The target is a YlxR domain-containing protein from Microbacteriaceae, and the sequence used may be only one domain of it. The site is made largely of loops, with neighboring strands and a helix, and it mixes nonpolar side chains and exposed backbone with several arginines. The binder is a nanobody (VHH) of 117 residues.

Target sequence: MVAVRTCIGSRRRAPRSCLLRVVALGEDRVVADPKAVMPGRGAWLTPTVEAYELAVKRKAFRRALRLEREPDTSAVLDHLRSLPDVGPNHAAQDVAEERPDTTEQAERLMDN

Starting nanobody: QVQLQESGGGLVQPGGSLRLSCAASGSTFSGLTMGWYRQAPGKQRELVAAILIDGIALYADSVKGRFTISRDNAKNTVYLQMNSLKPEDTAVYYCTAFDPETEDQYWGQGTQVTVSS

Here is the predicted structure of the unmutated complex.
């Protein structure tokens, strides 16, 4: 089963398994839901600080979760910074650091 | 398909307690995450408590320490024990169920809780 979702930060589509679900808890706090199990309206975010910062800049957490005011999203950032630098292809990305592969980052940031 | 029915709402004085119940039918209860939302007049619904399949409970800051969510899988029931109630807790409280496999969300009809002298 491969479900696809749109990142609220970058607007890029990705498999659900590659995205972090976020959920509002209370009136004005957003928390990470990495197992995608919390009840309620959720939104999806590429699990990177860059995508998080785009979502904050675009006020995407409030809009996607239908909140009345800008939420406290610090729990999401804390979760992202606690993640190990892993992925099936992170070794290839390390090699790519010497390449001009910001195109791959730009493609992730280009809105669908 | 899941049906949810809340009970236990009512009028209570500040500092008082109520216990809400939510009976679920129509699906395997033990496979659902359960939660309570509330909606005060003129406000949007907010999640105040959730209990996961493994029994881990999560609470909004505004109710933490005062509310306790629990589940009884044998009775297909989730509870919300509300202590030290305040006027700002006045709202319609909705039981909700979430199926992590299907991402389906289910809602009860709501029960009114009024905290007033």
């Amino acid at each position: 089963m491969v479900a696809v979702r749109t990142c609220i930060g970058s607007r890029r589509r990705a498999p659900r398994s590659c995205l972090l679900r976020v959920v509002a808890l209370g009136e004005d706090r957003v928390v990470a839901d990495p197992k995608a199990v919390m009840p309620g309206r959720g939104a999806w975010l590429t699990p990177t600080v860059e995508a998080y910062e785009l979502a904050v800049k675009r006020k995407a957490f409030r809009r996607a979760l239908r909140l009345e005011r800008e939420p406290d999203t610090s729990a999401v950032l804390d979760h992202l910074r606690s993640l190990p630098d892993v992925g099936p292809n992170h070794a290839a990305q390390d090699v790519a650091e010497e390449r001009p592969d910001t195109t791959e980052q730009a493609e992730r940031l280009m809105d669908n | 398909q899941v049906q949810l029915q809340e009970s236990g709402g009512g009028l209570v004085q500040p500092g008082g307690s109520l216990r809400l119940s939510c009976a679920a039918s129509g699906s395997t209860f033990s496979g659902l995450t359960m939660g309570w939302y509330r909606q005060a007049p003129g406000k949007q619904r907010e999640l105040v408590a959730a209990i996961l399949i493994d029994g881990i409970a999560l609470y909004a800051d505004s109710v933490k320490g005062r509310f306790t969510i629990s589940r009884d899988n044998a009775k297909n029931t989730v509870y919300l024990q509300m202590n030290s109630l305040k006027p700002e807790d006045t709202a319609v409280y909705y039981c909700t169920a979430f199926d992590p496999e299907t991402e389906d969300q289910y809602w009860g009809q709501g029960t009114q809780v009024t905290v007033s002298s």

Residues are numbered sequentially along each chain, without an antibody numbering scheme. All structures here are predicted, and every outcome is computed from them rather than measured.

In the starting model, the target's V37–M38–P39–G40 loop is surrounded by nanobody residues: T33 of CDR1, A50, L52 and L58 of CDR2, and T96, F98, P100 and Q105 of CDR3. The nanobody's E103 forms salt bridges with target R5 and R16, while framework residues K43, Q44, E46 and L47 meet the target around L25–E27 and R66–E68. This design is the current lead at the outset, and each round is made from, and compared with, the current lead.

## Round 1: L58P/Q105E

The replacements L58P in CDR2 and Q105E in CDR3 come out about level with the current lead in the prediction. Proline keeps the contact that leucine makes with target M38. Q105 rests against target P39 and hydrogen-bonds to the backbone of G40, whereas glutamate merely lies against G40. The binder's T96 also loses P39. Both replacements could be harmless, or one could offset the other. Neither is carried forward.

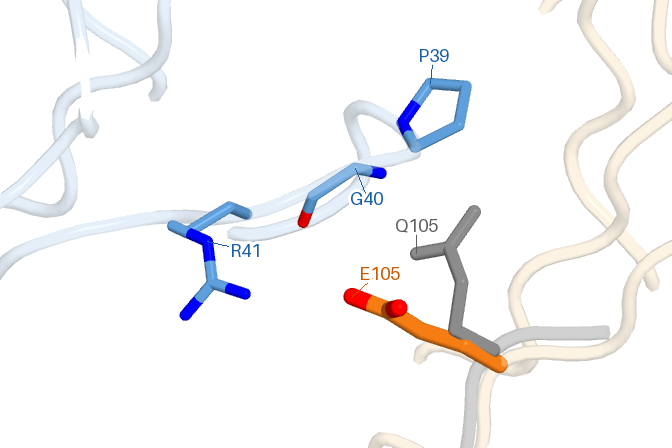
Q105E beside target P39, G40 and R41, with the old side chain in gray, the new one in orange and target residues in blue. Throughout, dashed lines are the polar contacts of just the one model drawn; the discussion ignores those that don't recur across predictions.

## Round 2: I56T/Q105E

With I56T in CDR2 joined to Q105E, the predicted effect is negative. I56 has no stable contact with the target, so the direct contacts at stake are those of Q105 with P39 and G40. The variant cannot be placed reliably on the target, which leaves the new side chains' contacts unknown and the share of each replacement unresolved. The starting design remains the current lead.

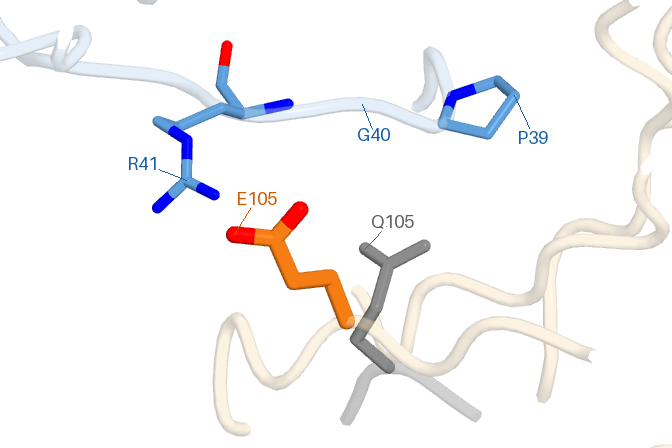
Q105E with target P39, G40 and R41.

## Round 3: E103D

E103D, in CDR3, comes out far behind in the prediction. The glutamate pairs with target R5 and R16 and also lies along R16; with aspartate, no dependable binding geometry emerges. Because the charge is unchanged, the likely issue is reach. Aspartate is shorter by a methylene group and may be unable to bring its carboxylate to both arginines. E103 stays.

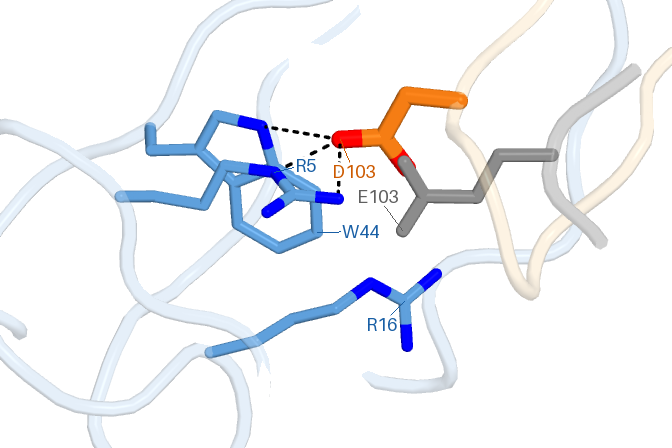
E103D with target R5, R16 and W44.

## Round 4: T33L/P100S

The predicted effect of T33L in CDR1 together with P100S in CDR3 is strongly negative. T33 hydrogen-bonds to the backbone of target V37 and touches V37 and P39, while P100 also leans on V37. The variant's position on the target is uncertain. Leucine has no hydroxyl for the hydrogen bond, and serine lacks proline's rigid, nonpolar ring, so either could be responsible. Both are dropped.

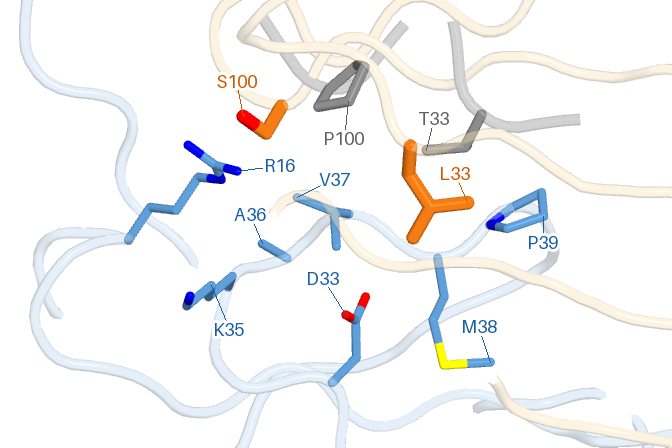
T33L/P100S with target R16 and the stretch from K35 to P39.

## Round 5: Q105E

On its own, Q105E falls far behind in the prediction. The model no longer settles on a trustworthy complex to compare with glutamine's hold on target P39 and G40. Glutamine's amide can donate a hydrogen bond to a backbone carbonyl, which a charged glutamate cannot, and this may account for the loss. In hindsight, the level result of round 1 hints that L58P was compensating. Q105 is retained.

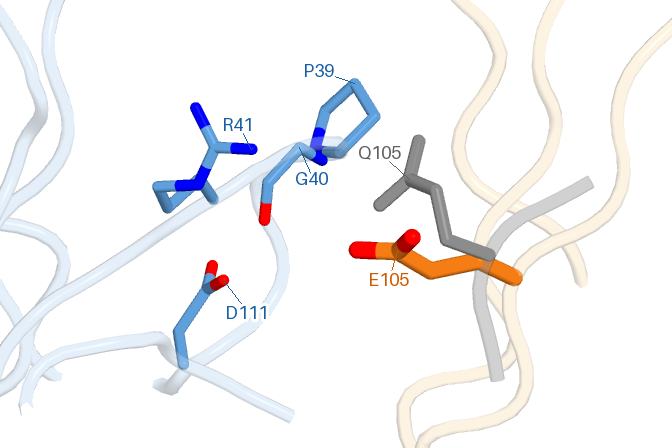
Q105E with target P39, G40, R41 and D111.

## Round 6: T33F/Y59W

T33F in CDR1 and Y59W in CDR2 together have a large negative effect in the prediction. T33 sits close against target V37 and P39, whereas Y59 only grazes L25 and R29. No reliable arrangement is found for the variant. Phenylalanine gives up the hydroxyl and may crowd the target loop, although tryptophan's contribution cannot be separated. The current lead is unchanged.

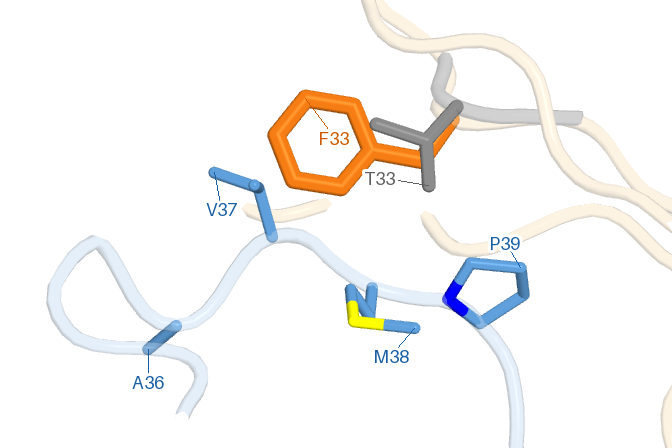
T33F, with the variant laid onto the earlier design's pose, beside target A36, V37, M38 and P39.

## Round 7: Y59L/Q105Y

The pair Y59L/Q105Y comes out far behind in the prediction. Again the complex is too uncertain for new contacts to be read. Y59 is marginal to the interface, while Q105 engages target P39 and the G40 backbone, so a bulky tyrosine in place of the amide is the more plausible cause, though the pair does not prove it. Neither replacement is kept.

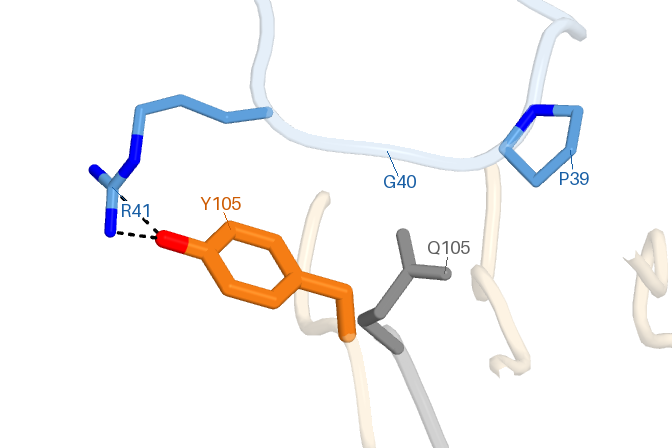
Q105Y with target P39, G40 and R41.

## Round 8: T33S/M34L

T33S/M34L, both in CDR1, comes out ahead in the prediction. Serine preserves the hydrogen bond to the backbone of target V37 but, lacking threonine's methyl group, gives up the close packing with V37 and P39. Residue 34 only brushes P39, whether methionine or leucine.

Elsewhere, the binder's L52 gains contact with target M38 and the P100 backbone hydrogen-bonds to R16, while Q44 loses its bond to the R66 backbone. A smaller residue 33 may let the target loop seat differently, but the gain belongs to the pair. This variant becomes the current lead.

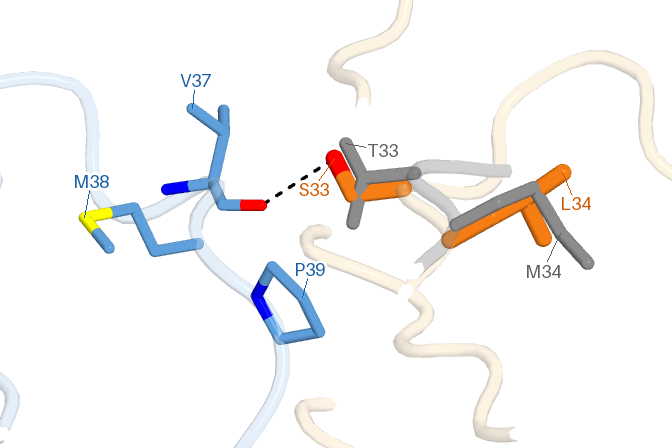
T33S/M34L with target V37, M38 and P39.

## Round 9: L52V

For L52V, in CDR2, the predicted effect is negative by a wide margin. Leucine spans target V37 and M38; the shorter valine reaches only V37. The binder's Q44 also loses its packing with target E68. New contacts with P39, from binder S33, Y37 and Q105, do not make up the difference. Nonpolar character alone seems insufficient here without leucine's length, and L52 stays.

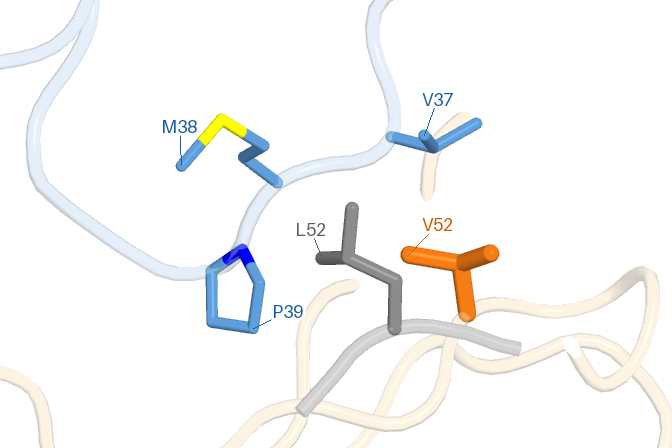
L52V with target V37, M38 and P39.

## Round 10: Y59L/E101P

Combining Y59L in CDR2 with E101P in CDR3 leaves the prediction essentially unchanged. In the current lead, the Y59 backbone hydrogen-bonds to target R29, whereas leucine only skims L25 and R29. Proline loses E101's faint contact with target R16, and the neighboring P100 loses its backbone bond to that arginine. These peripheral contacts appear dispensable, and the tolerance of Y59L here adds to the suspicion on Q105Y in round 7. The pair is not adopted.

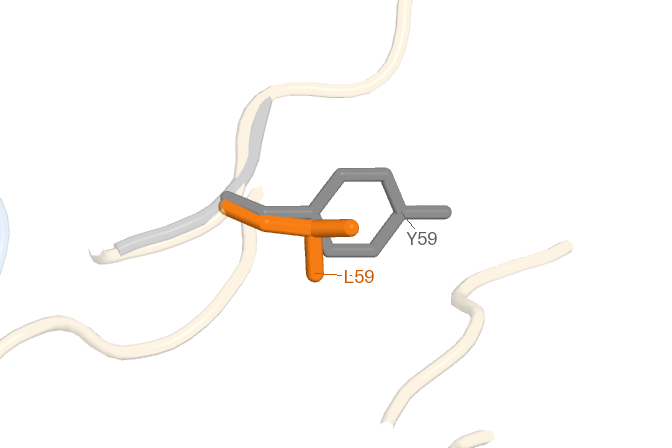
Y59L, with no target residue close enough to be drawn.

## Round 11: E101A

E101A alone is neutral in the prediction. Alanine makes no lasting contact where glutamate had just reached target R16, and the binder's F98 loses contact with R21 at no evident cost. The contrast with E103 is instructive: an acidic residue near an arginine need not matter unless it is placed to pair with it. The current lead keeps E101.

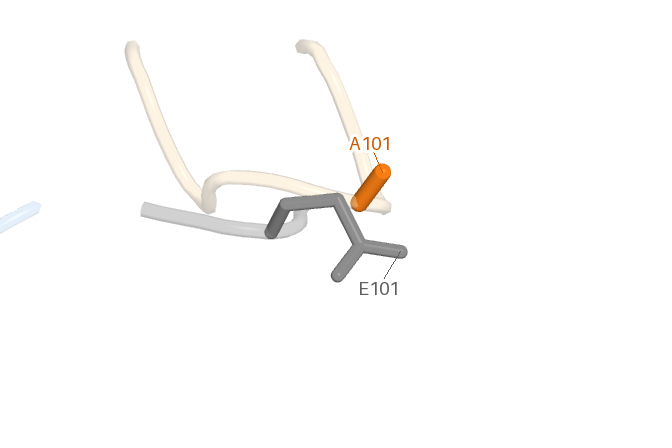
E101A, with no target residue near enough to be shown.

## Round 12: P100Y

P100Y puts the design far behind in the prediction. Tyrosine still meets target V37, but the backbone hydrogen bond to R16 disappears. That bond was also lost in round 10 without penalty, so the contacts do not fully explain the result. Proline restricts backbone rotation and may hold CDR3 in a shape that suits the site. P100 is retained.

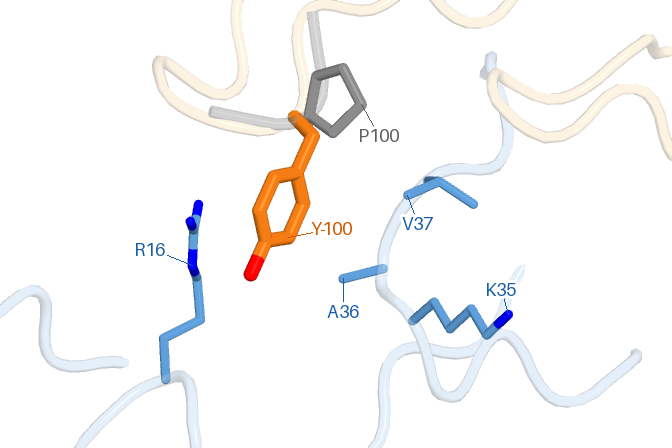
P100Y with target R16, K35, A36 and V37.

## Round 13: L58P

Tried singly on the current lead, L58P comes out far ahead in the prediction. Leucine presses against target M38, while proline only lightly touches L25 and M38, so the benefit seems to be indirect. The binder's I53 now meets target V37, S33 meets P39, and Q44 hydrogen-bonds to the E68 backbone, although binder Y37 leaves target G40.

A compact, rigid residue may let CDR2 and its neighbors settle more snugly, which also fits the compensation suspected in round 1. The new current lead is T33S/M34L/L58P.

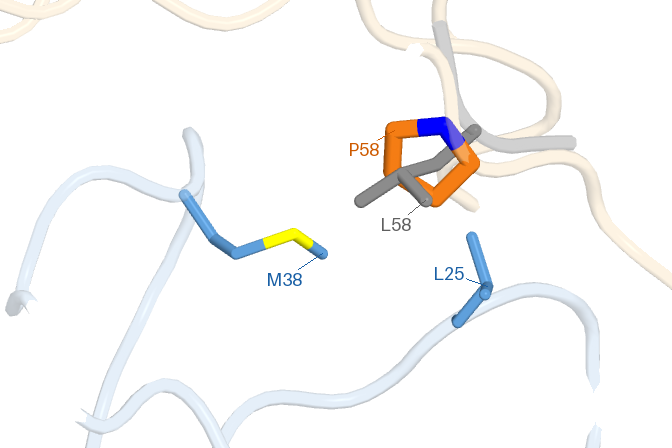
L58P with target L25 and M38.

## Round 14: P100I/Q105H

The CDR3 pair P100I/Q105H has a strongly negative predicted effect. Locally little changes: isoleucine keeps contact with target V37, and histidine keeps both P39 and the hydrogen bond to the G40 backbone. Yet the contacts that binder S33, Q44 and I53 gained in round 13 vanish, and binder Y37 returns to G40. Loss of proline's rigidity would fit round 12, but histidine may also contribute. Both replacements are dropped.

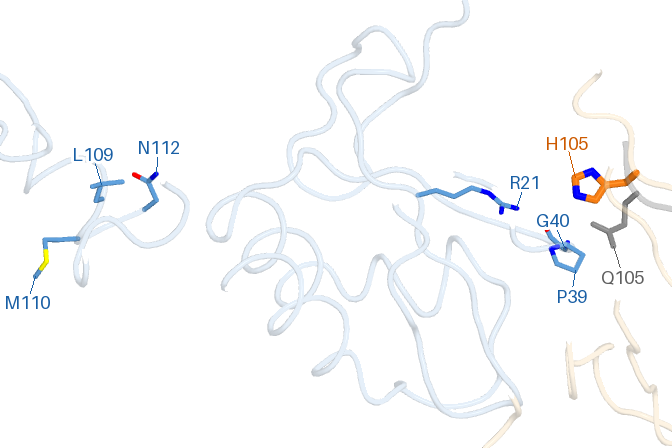
Q105H with target R21, P39 and G40, along with L109, M110 and N112.

## Round 15: L34S

With L34S, in CDR1, the design comes out behind in the prediction. Both side chains make only slight contact with target P39, but binder I53 loses V37 and binder Y37 regains G40. Residue 34 typically points into a nanobody's core, so a small polar side chain may weaken the support beneath the binding loops. L34 stays.

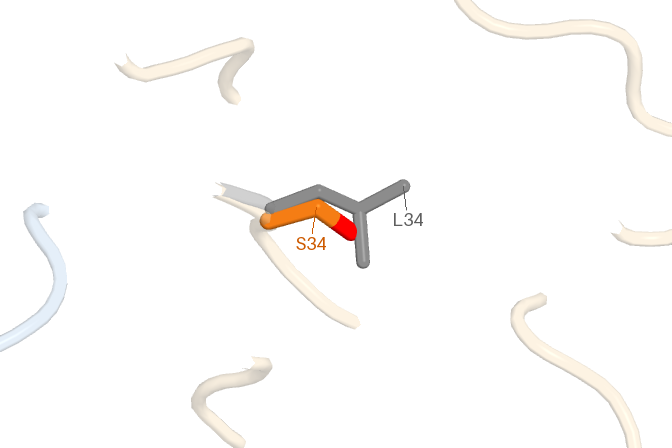
L34S, with no target residue within drawing range.

## Round 16: S33T

Restoring threonine through S33T has a negative effect in the prediction. The hydrogen bond to the target's V37 backbone and the contact with P39 both persist. Threonine adds packing against V37, but binder I53 loses its own contact with that residue, perhaps because the extra methyl holds the loop away. This reversal isolates a preference for serine in the current lead, which keeps S33.

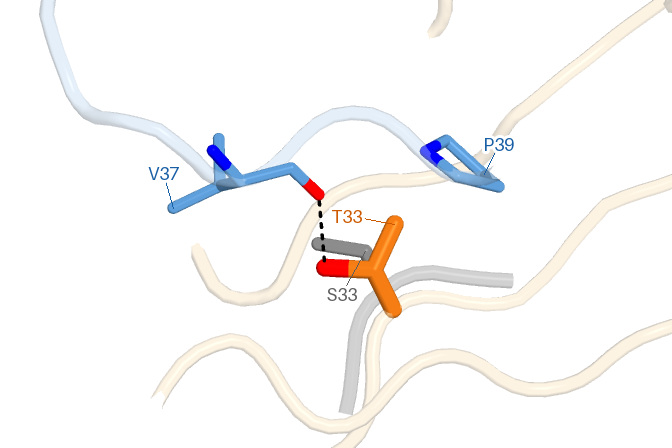
S33T with target V37 and P39.

## Round 17: D54S/P58L

D54S/P58L, both in CDR2, ends up far behind in the prediction. Serine cannot maintain D54's salt bridge with target K35. Leucine again lies against M38, and the round 13 gains at binder S33, Q44 and I53 are undone. Binder Y37 picks up target G40 and the R41 backbone, while binder K64 comes near the like-charged R29. Losing P58 could explain much of the decline, so the value of D54 remains uncertain. Neither replacement is carried forward.

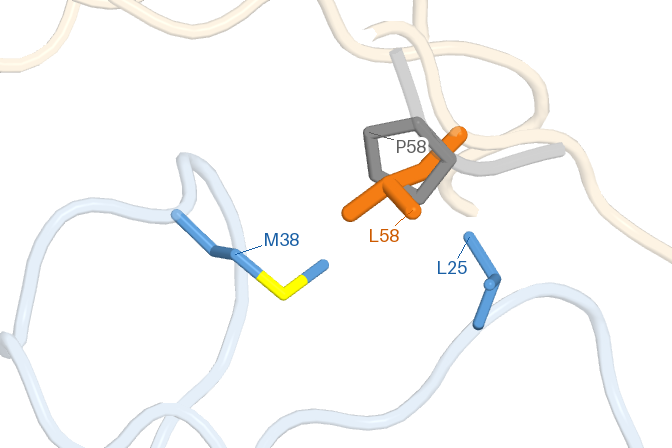
P58L with target L25 and M38.

## The resulting design

The best design overall is T33S/M34L/L58P, from round 13. It comes out far ahead of the start in the prediction, and its interface is modelled with confidence.

Final nanobody: QVQLQESGGGLVQPGGSLRLSCAASGSTFSGLSLGWYRQAPGKQRELVAAILIDGIAPYADSVKGRFTISRDNAKNTVYLQMNSLKPEDTAVYYCTAFDPETEDQYWGQGTQVTVSS

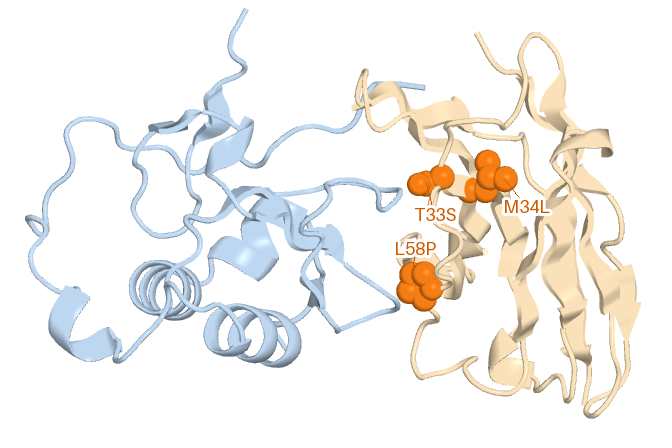
The whole final complex, with the target in pale blue, the binder in pale orange and the side chains that differ from the start as orange spheres.

## What this target asks of a binder

The predictions favor a close fit around the target's V37–G40 loop. On the binder, that means a small hydroxyl-bearing serine at 33 for the V37 backbone, leucine at 52 to span V37 and M38, and glutamine at 105 for P39 and the G40 backbone. Prolines at 58 and 100 and a sizeable nonpolar residue at 34 are also favored, probably because they shape the binding surface. At the edge, glutamate at 103 supplies the charge and length to reach target R5 and R16.

Other modelled contacts were never tested singly. Binder A50, I53 and F98 line the central loop, D54 pairs with target K35, K43 with E27 and D61 with R29, and Q44, E46 and L47 hold the target's flanking loops. Positions 59 and 101 appear tolerant of the leucine, proline and alanine replacements that came out level.

The predictions disfavor shortening residue 52 or 103, making 105 acidic, putting a small polar residue at 34, enlarging 33, and giving up either proline. More contact at one position is not necessarily better: at both 33 and 58, the favored side chain touches the target less, while its neighbors fit more closely.